Q: The target is a pentapeptide repeat-containing protein from Pseudomonas mohnii.

Target sequence: MLEGFSLACCDLSYSNLQHCNLRKASLQRSRLNWANLARSMLVATDLLNIEALYANFSDCKINKAMAMSSNFRHSTFLGANINACVLNGSDFTGSDLQPSTFQRNELYNVILPPGFKPFRIDYSSPPDPDVTP

Starting minibinder: MSDDVKILKVSNLKLYKNKYGDLKFKVNVEYEYKGKIKYKRFNPTFFPDPDDKDPLEIQMLKFLKLYILGYNQ

The two are predicted to dock like this:
């Protein structure tokens, strides 16, 4: 039961976080290398600027998450639901990115594994031009 | 704490739905990050949480701060 908890700036590497309710929790700037989050709920979760090398997100529900500028290299997402997330600037190099769903995500400046094809309803728009006062 | 985003001013807010019916907004933001004043127009997709008791505008503001912080990483 971690709903709404702040786990920001924590080293949770190698942690067993399977089947956790992390709805609205913050993991901002946390390290999750080799952590096992399989079957966890990451709905509206703050995953901003996390490090999650070799992490296991299999069968996670990852909806409406803020996951900008995060390192997911060599992680797995087999069977995950990844929808309506902001993934801009994140790196999925070497990941097993085989989710069950992958729709309506913002993907600007995202590094995707070779051969992964985002669904055409994902958003890949560049940022608007700079605005001066 | 010095690496946080401090929103100083928002203006020219436009709410609209994209072709899939998702809510997006465009907003001009003056903000401070790492001691520098920056100006940027952002256009995020926002999915309100119907189970969240915060008013929509509060949800949008919280979301915008995280979005800008991520943009500056």
């Amino acid at each position: 039961m971690l709903e709404g908890f702040s786990l920001a700036c924590c080293d949770l590497s190698y942690s067993n976080l399977q089947h956790c309710n992390l709805r609205k929790a913050s993991l901002q700037r946390s390290r999750l290398n080799w952590a096992n989050l399989a079957r966890s709920m990451l709905v509206a979760t703050d995953l901003l600027n996390i490090e999650a090398l070799y992490a296991n997100f299999s069968d996670c529900k990852i909806n409406k998450a803020m996951a900008m500028s995060s390192n997911f290299r060599h992680s797995t997402f087999l069977g995950a639901n990844i929808n309506a997330c902001v993934l801009n600037g994140s790196d999925f190099t070497g990941s097993d990115l085989q989710p069950s769903t992958f729709q309506r995500n913002e993907l600007y400046n995202v590094i995707l594994p070779p051969g992964f094809k985002p669904f055409r309803i994902d958003y890949s728009s560049p940022p608007d031009p700079d605005v001066t006062p | 704490m010095s690496d946080d985003v401090k929103i100083l001013k928002v203006s020219n807010l436009k709410l609209y739905k994209n072709k899939y019916g998702d809510l997006k907004f465009k907003v001009n933001v003056e903000y401070e990050y790492k001691g520098k004043i920056k100006y940027k127009r952002f256009n995020p997709t926002f999915f309100p949480d119907p189970d969240d008791k915060d008013p929509l505008e509060i949800q949008m503001l919280k979301f915008l701060k995280l979005y800008i912080l991520g943009y500056n990483q």

A: All structures and binding effects here are computed, not measured.

Q: The first variant makes D52R, L66F, Y67N and G70V. Binder Asp52 forms a salt bridge with target Lys24. On the binder's helix, Leu66 meets target Asp46 and Met66, Gly70's backbone hydrogen-bonds to target Ser69, and Tyr67 covers target Met66, Met68 and Val86 while hydrogen-bonding to Asn88 and Glu106. What happens?

A: Predicted affinity decreases, so the starting design remains the baseline. No reliable binding mode emerges. Reversing a paired charge or removing the tyrosine ring could each be responsible.

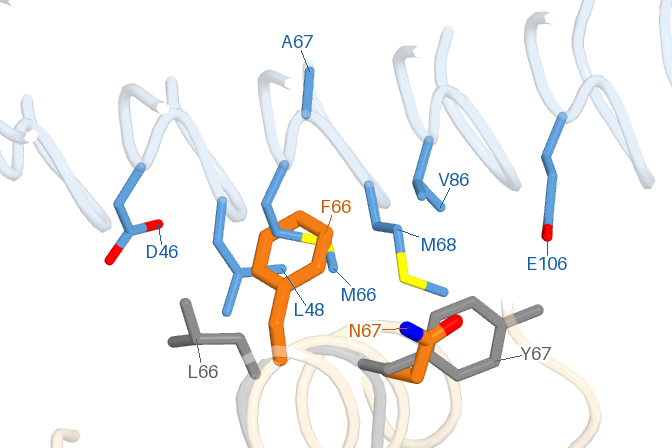
Y67N and L66F overlaid on the earlier pose near target Asp46, Met66 and Glu106, with old side chains gray, new ones orange and target residues blue. In every panel, a dashed line is a polar contact in that particular model; the discussion ignores those that don't recur across predictions.

Q: What about K17D, K26I, T45V and P48I? In the binder's strands, Lys17 has no steady partner and Lys26 grazes target Asp128. In its loop, Thr45 hydrogen-bonds to target Glu106, and Pro48's backbone to target Lys64.

A: The predicted effect is negative, and the binder's placement is uncertain. Valine resembles threonine in shape but lacks the hydroxyl that suits a carboxylate, which may contribute.

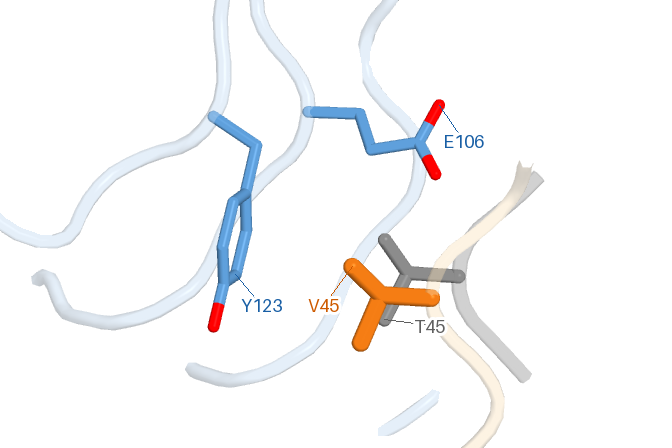
T45V with target Glu106 and Tyr123.

Q: Next come N18D, Y20F, T45K and F47P. Binder Asn18 brushes target Tyr123, and binder Tyr20 rests against it. Binder Thr45 holds target Glu106, while binder Phe47 lies on target Lys64, Ala84 and Arg104.

A: Computed binding goes down, with no dependable structure. Proline removes an aromatic surface and restricts the backbone, so it may disrupt this loop, as may losing the threonine.

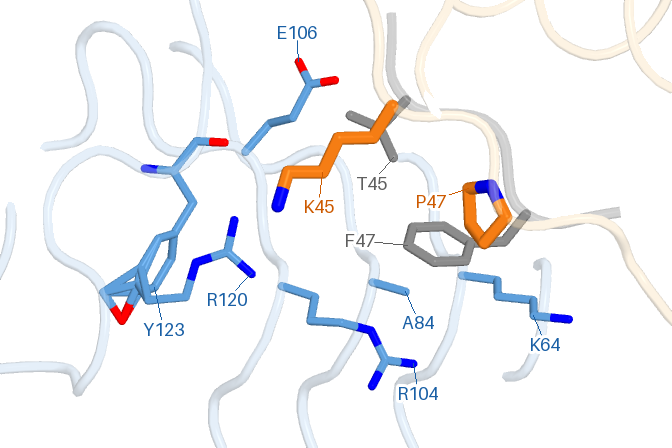
T45K and F47P with target Lys64, Ala84, Arg104 and Glu106.

Q: And K24R alone? The binder's Lys24, on the third strand, only skims target Glu106.

A: Predicted affinity increases, and this becomes the baseline. Binder Arg24 forms a salt bridge with target Asp122, probably helped by arginine's reach and broad charged group. The gain comes although binder Asp52 loses close contact with target Lys24, and binder Tyr67 its hydrogen bond to target Asn88.

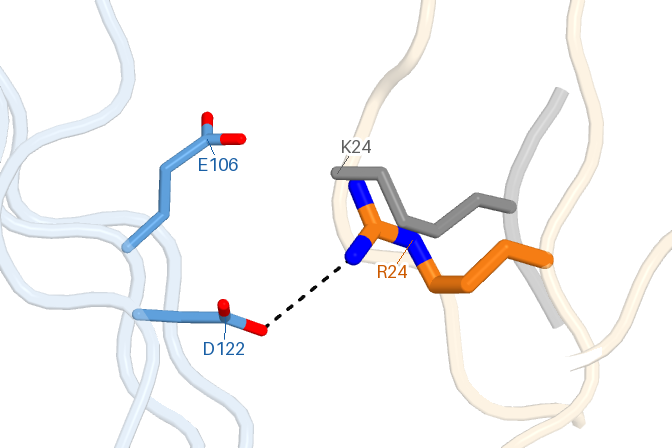
K24R with target Glu106 and Asp122.

Q: How do N43Y, P44Y, F47M and L66Y fare? Binder loop residues Asn43 and Pro44 lightly contact target Glu106. Binder Phe47 covers target Lys64, Ala84 and Arg104, and binder Leu66 meets target Asp46 and Met66.

A: Computed binding goes down sharply, and the new contacts cannot be trusted. The added tyrosines may crowd the interface, while flexible methionine may substitute poorly for a flat ring.

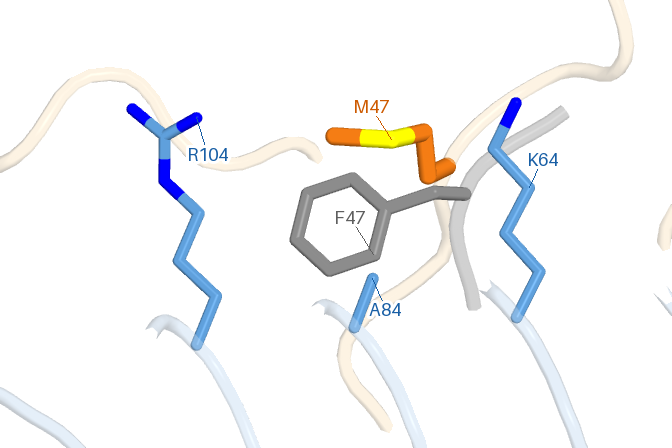
F47M overlaid on the earlier pose, with target Lys64, Ala84 and Arg104.

Q: What does P44K do by itself, given binder Pro44's marginal contact with target Glu106?

A: Its predicted effect is negative, leaving no clear binding mode. The contacts don't explain this. Proline's rigidity may help position neighboring binder Thr45.

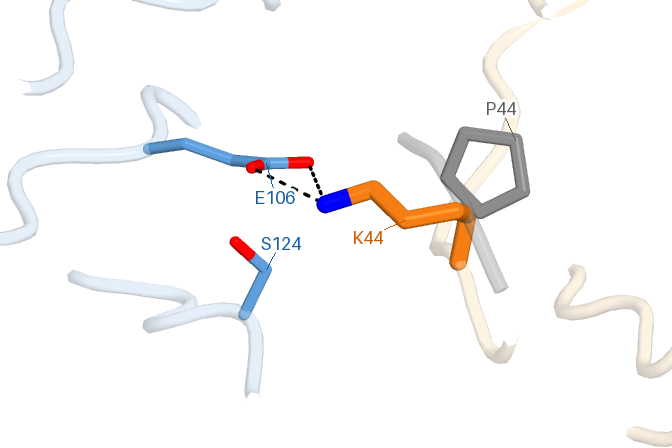
P44K with target Glu106 and Ser124.

Q: Take L66N and Q73E. Binder Leu66 sits against target Asp46 and Met66, and the binder's terminal Gln73 grazes target Arg29, Asn49 and Ser69.

A: Predicted affinity decreases despite new polar contacts. Binder Asn66 hydrogen-bonds to target Gln28 and Asp46, while binder Glu73 pairs with target Arg29 and hydrogen-bonds to Asn49. These bonds may not repay the cost of stripping water from polar groups and giving up leucine's nonpolar surface.

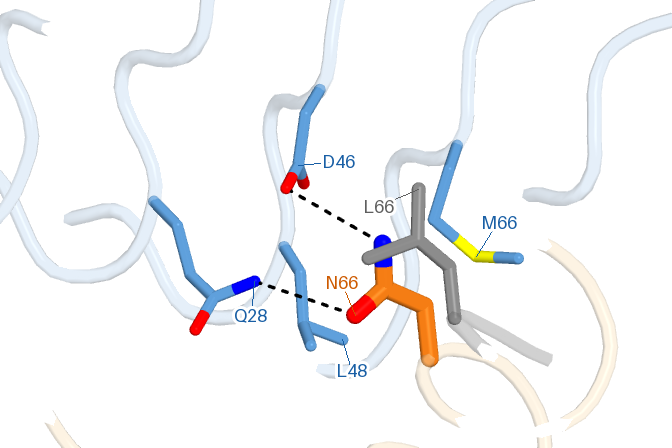
L66N with target Gln28, Asp46, Leu48 and Met66.

Q: What of D22L, R24N, P44K and L69H? Binder Asp22 and Arg24 form salt bridges with target Arg104 and Asp122, respectively. Binder Pro44 skims target Glu106, and binder Leu69 leans on target Leu48.

A: The predicted effect is strongly negative, and the complex is poorly defined. Removing both bridging charges plausibly compounds P44K, which is already unfavorable alone.

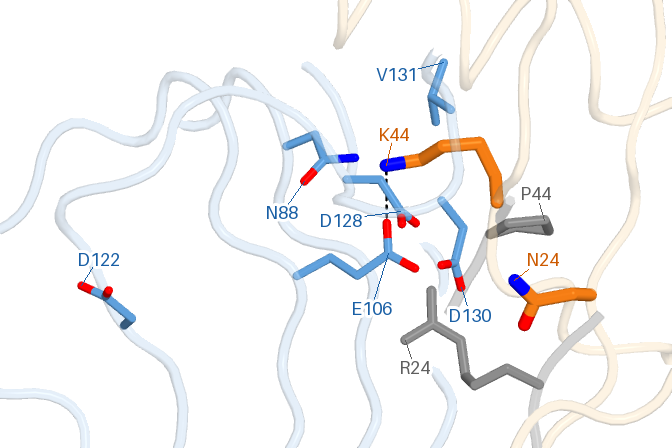
P44K and R24N with target Glu106, Asp122 and Asp128.

Q: And Y67F? In the baseline, binder Tyr67 lies against target Met66, Val86 and Glu106, hydrogen-bonding to the last.

A: Computed binding goes down, with no trustworthy placement. Only the hydroxyl is removed, suggesting that this site needs a hydrogen bond to target Glu106 as well as a ring over its nonpolar patch.

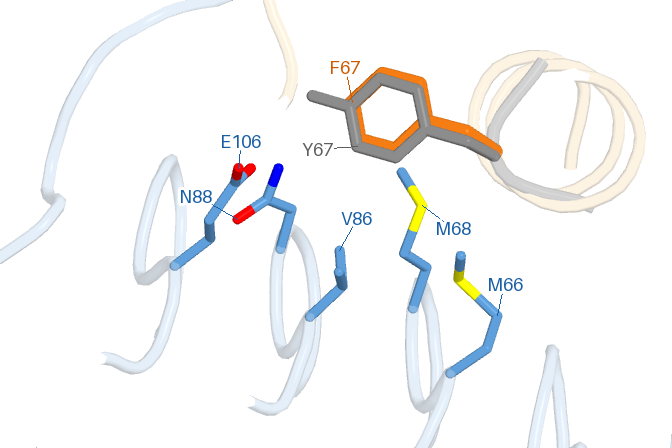
Y67F with target Met66, Val86, Asn88 and Glu106.

Q: Another variant combines D22S, K40Y, F47Y and L66I. Binder Asp22 and Phe47 both contact target Arg104, binder Lys40 brushes target Asp128 and Asp130, and binder Leu66 meets target Asp46 and Met66. The result?

A: Predicted affinity decreases. The geometry is too uncertain to assign a cause, though serine cannot replace aspartate's charge beside target Arg104.

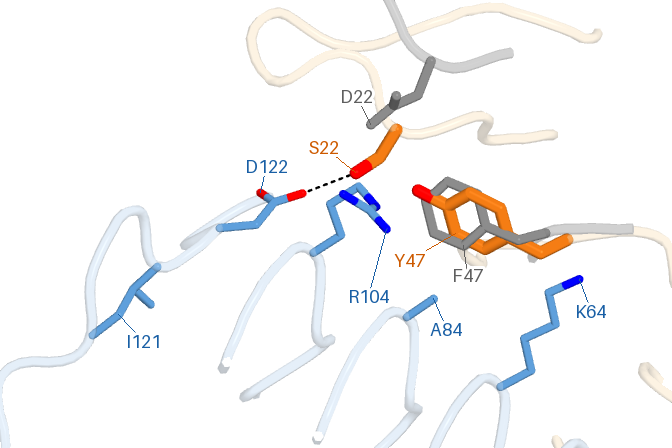
F47Y and D22S with target Lys64, Ala84 and Arg104.

Q: What about Y20M, D22Y, R24K and F63M? Binder Tyr20 grazes target Arg120, Ile121 and Asp122. Binder Asp22 and Arg24 pair with target Arg104 and Asp122, and binder Phe63 covers target Met66 and Val86.

A: There is a large decrease in predicted affinity, and no reliable structure. The variant undoes the helpful K24R, and losing the aspartate's charge and the phenylalanine's ring may add to the cost.

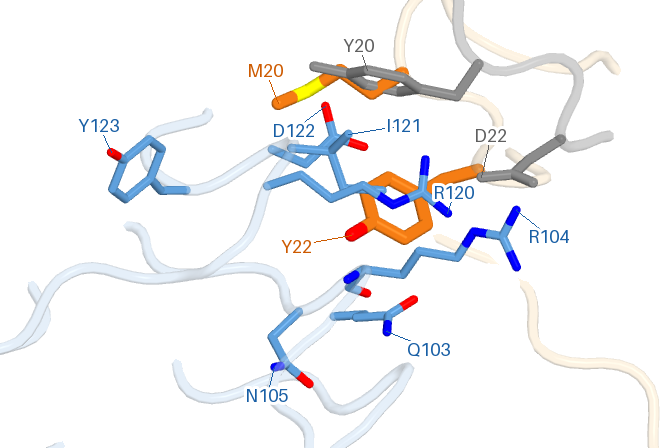
D22Y and Y20M overlaid on the earlier pose, with target Arg104, Arg120 and Tyr123.

Q: How does L69S do? Binder Leu69, on the helix, rests against target Leu48.

A: The predicted effect is negative. Binder Ser69 hardly reaches that leucine, and the lost hydrophobic contact apparently outweighs a salt bridge gained between binder Asp51 and target Arg23.

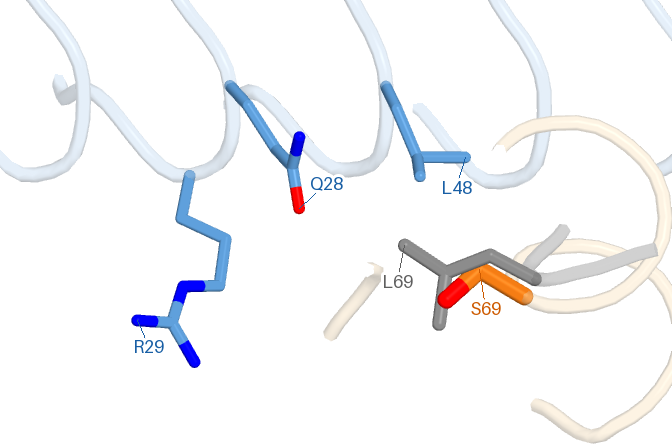
L69S with target Gln28, Arg29 and Leu48.

Q: And D51E with Q73M? Binder loop residue Asp51 has only slight contact with target Arg23, as binder Gln73 does with target Arg29, Asn49 and Ser69.

A: Computed binding goes up substantially, and both mutations join K24R in the baseline. Binder Glu51 forms a salt bridge with target Arg23, while binder Met73 settles against target Arg29, Leu48 and Asn49. Glutamate's extra reach and methionine's nonpolar surface may both help, but their effects are not separated.

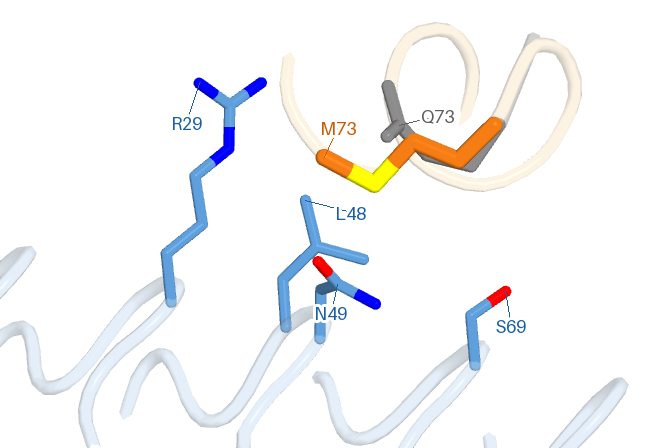
Q73M with target Arg29, Leu48, Asn49 and Ser69.

Q: What follows from Y20Q and Y67N? Binder Tyr20 now lies against target Arg120 and Tyr123, and binder Tyr67 still engages target Met66, Val86 and Glu106.

A: Predicted affinity decreases steeply, with no convincing binding mode. Smaller amides probably cannot cover the surfaces that these rings do.

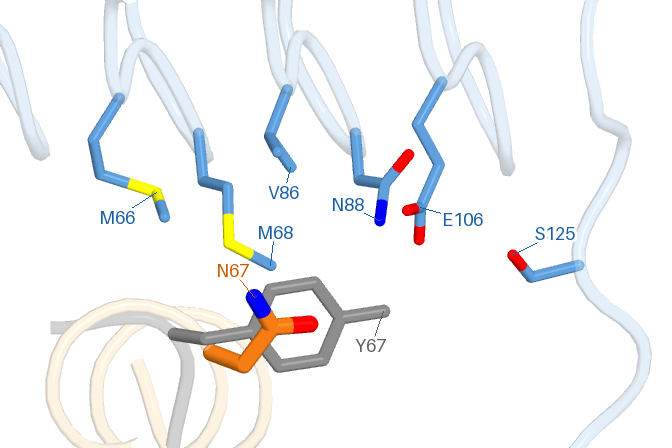
Y67N overlaid on the earlier pose, with target Met66, Val86 and Glu106.

Q: Consider K40F and G70V. Binder Lys40, on the fourth strand, pairs with target Asp130 and hydrogen-bonds to the backbone of target Asp128. Binder Gly70 skims target Leu48, Met68 and Ser69.

A: The predicted effect is strongly negative, and the placement is unresolved. Phenylalanine removes a positive charge beside an acidic stretch, and valine adds bulk where the helix approaches the target. Either could be costly.

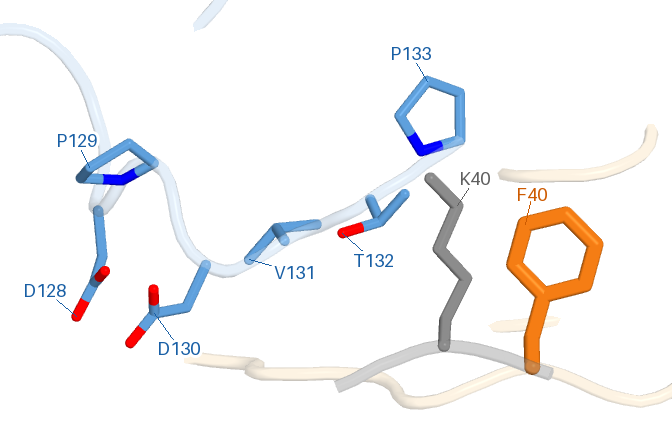
K40F with target Asp128, Asp130 and Val131.

Q: What about N18D, N28D, K36E and P50D? Binder Asn18, Asn28 and Pro50 lightly contact target Tyr123, Val131 and Lys64, respectively, while binder Lys36 has no steady partner.

A: Computed binding goes up, and all four are kept. Binder Asp18 hydrogen-bonds to target Tyr123, binder Asp50 only grazes target Lys64, and the other two make no lasting contact. Elsewhere, binder Arg24 gains contacts with target Tyr108 and Pro127, while binder Lys40 loses its hydrogen bond to target Asp128. Aspartate is a good hydrogen-bond acceptor, but the benefit could also come from these wider shifts.

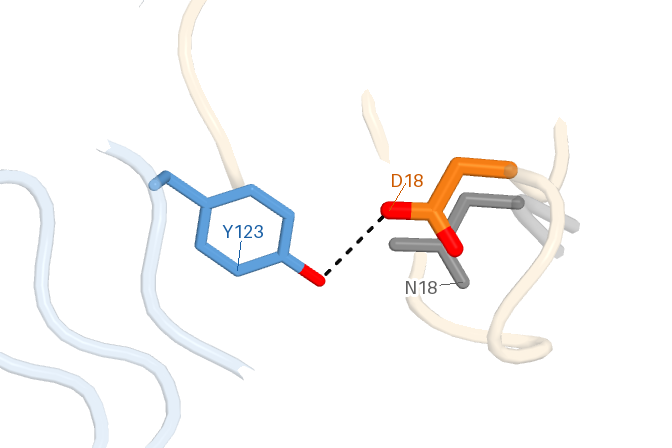
N18D with target Tyr123.

Q: Which design is best overall?

A: The one carrying N18D, K24R, N28D, K36E, P50D, D51E and Q73M. Its predicted affinity is far above the starting design's, and its interface is modelled with confidence.

Final sequence: MSDDVKILKVSNLKLYKDKYGDLRFKVDVEYEYKGEIKYKRFNPTFFPDDEDKDPLEIQMLKFLKLYILGYNM

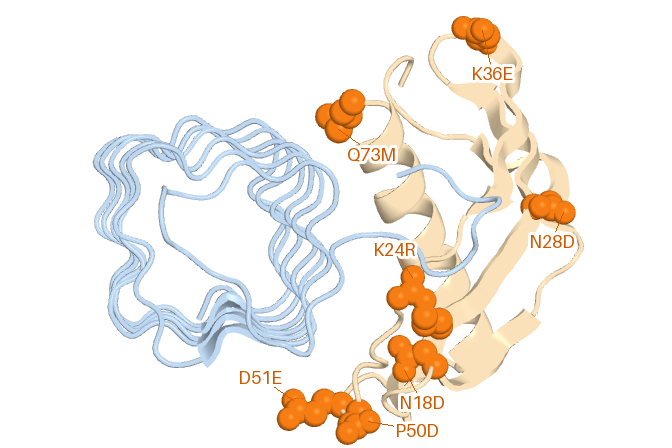
The final complex, with the target pale blue, the binder pale orange and side chains that differ from the start as orange spheres.

Q: So what does this target want from a binder?

A: The predictions favor a hydrophobic helix face, with binder Phe63, Leu66, Tyr67 and Leu69 covering target Leu48, Met66 and Val86, extended by binder Met73. They also favor hydroxyls from binder Thr45 and Tyr67 at target Glu106, and binder rings at Tyr20 and Phe47 against target Tyr123 and Ala84.

Around that core, they favor complementary charges. Binder Asp22, Glu51 and Asp52 meet target Arg104, Arg23 and Lys24, while binder Lys26, Lys40 and Arg41 face the target's acidic tail. Arginine is preferred to lysine at binder position 24.

Single mutations argue most directly for keeping binder Arg24, Pro44, Tyr67 and Leu69; the other preferences rest on combined mutations and modelled contacts. The predictions suggest avoiding bulk at binder Gly70, the removal of paired charges, and small polar replacements for the helix's interface leucines, even when new hydrogen bonds appear.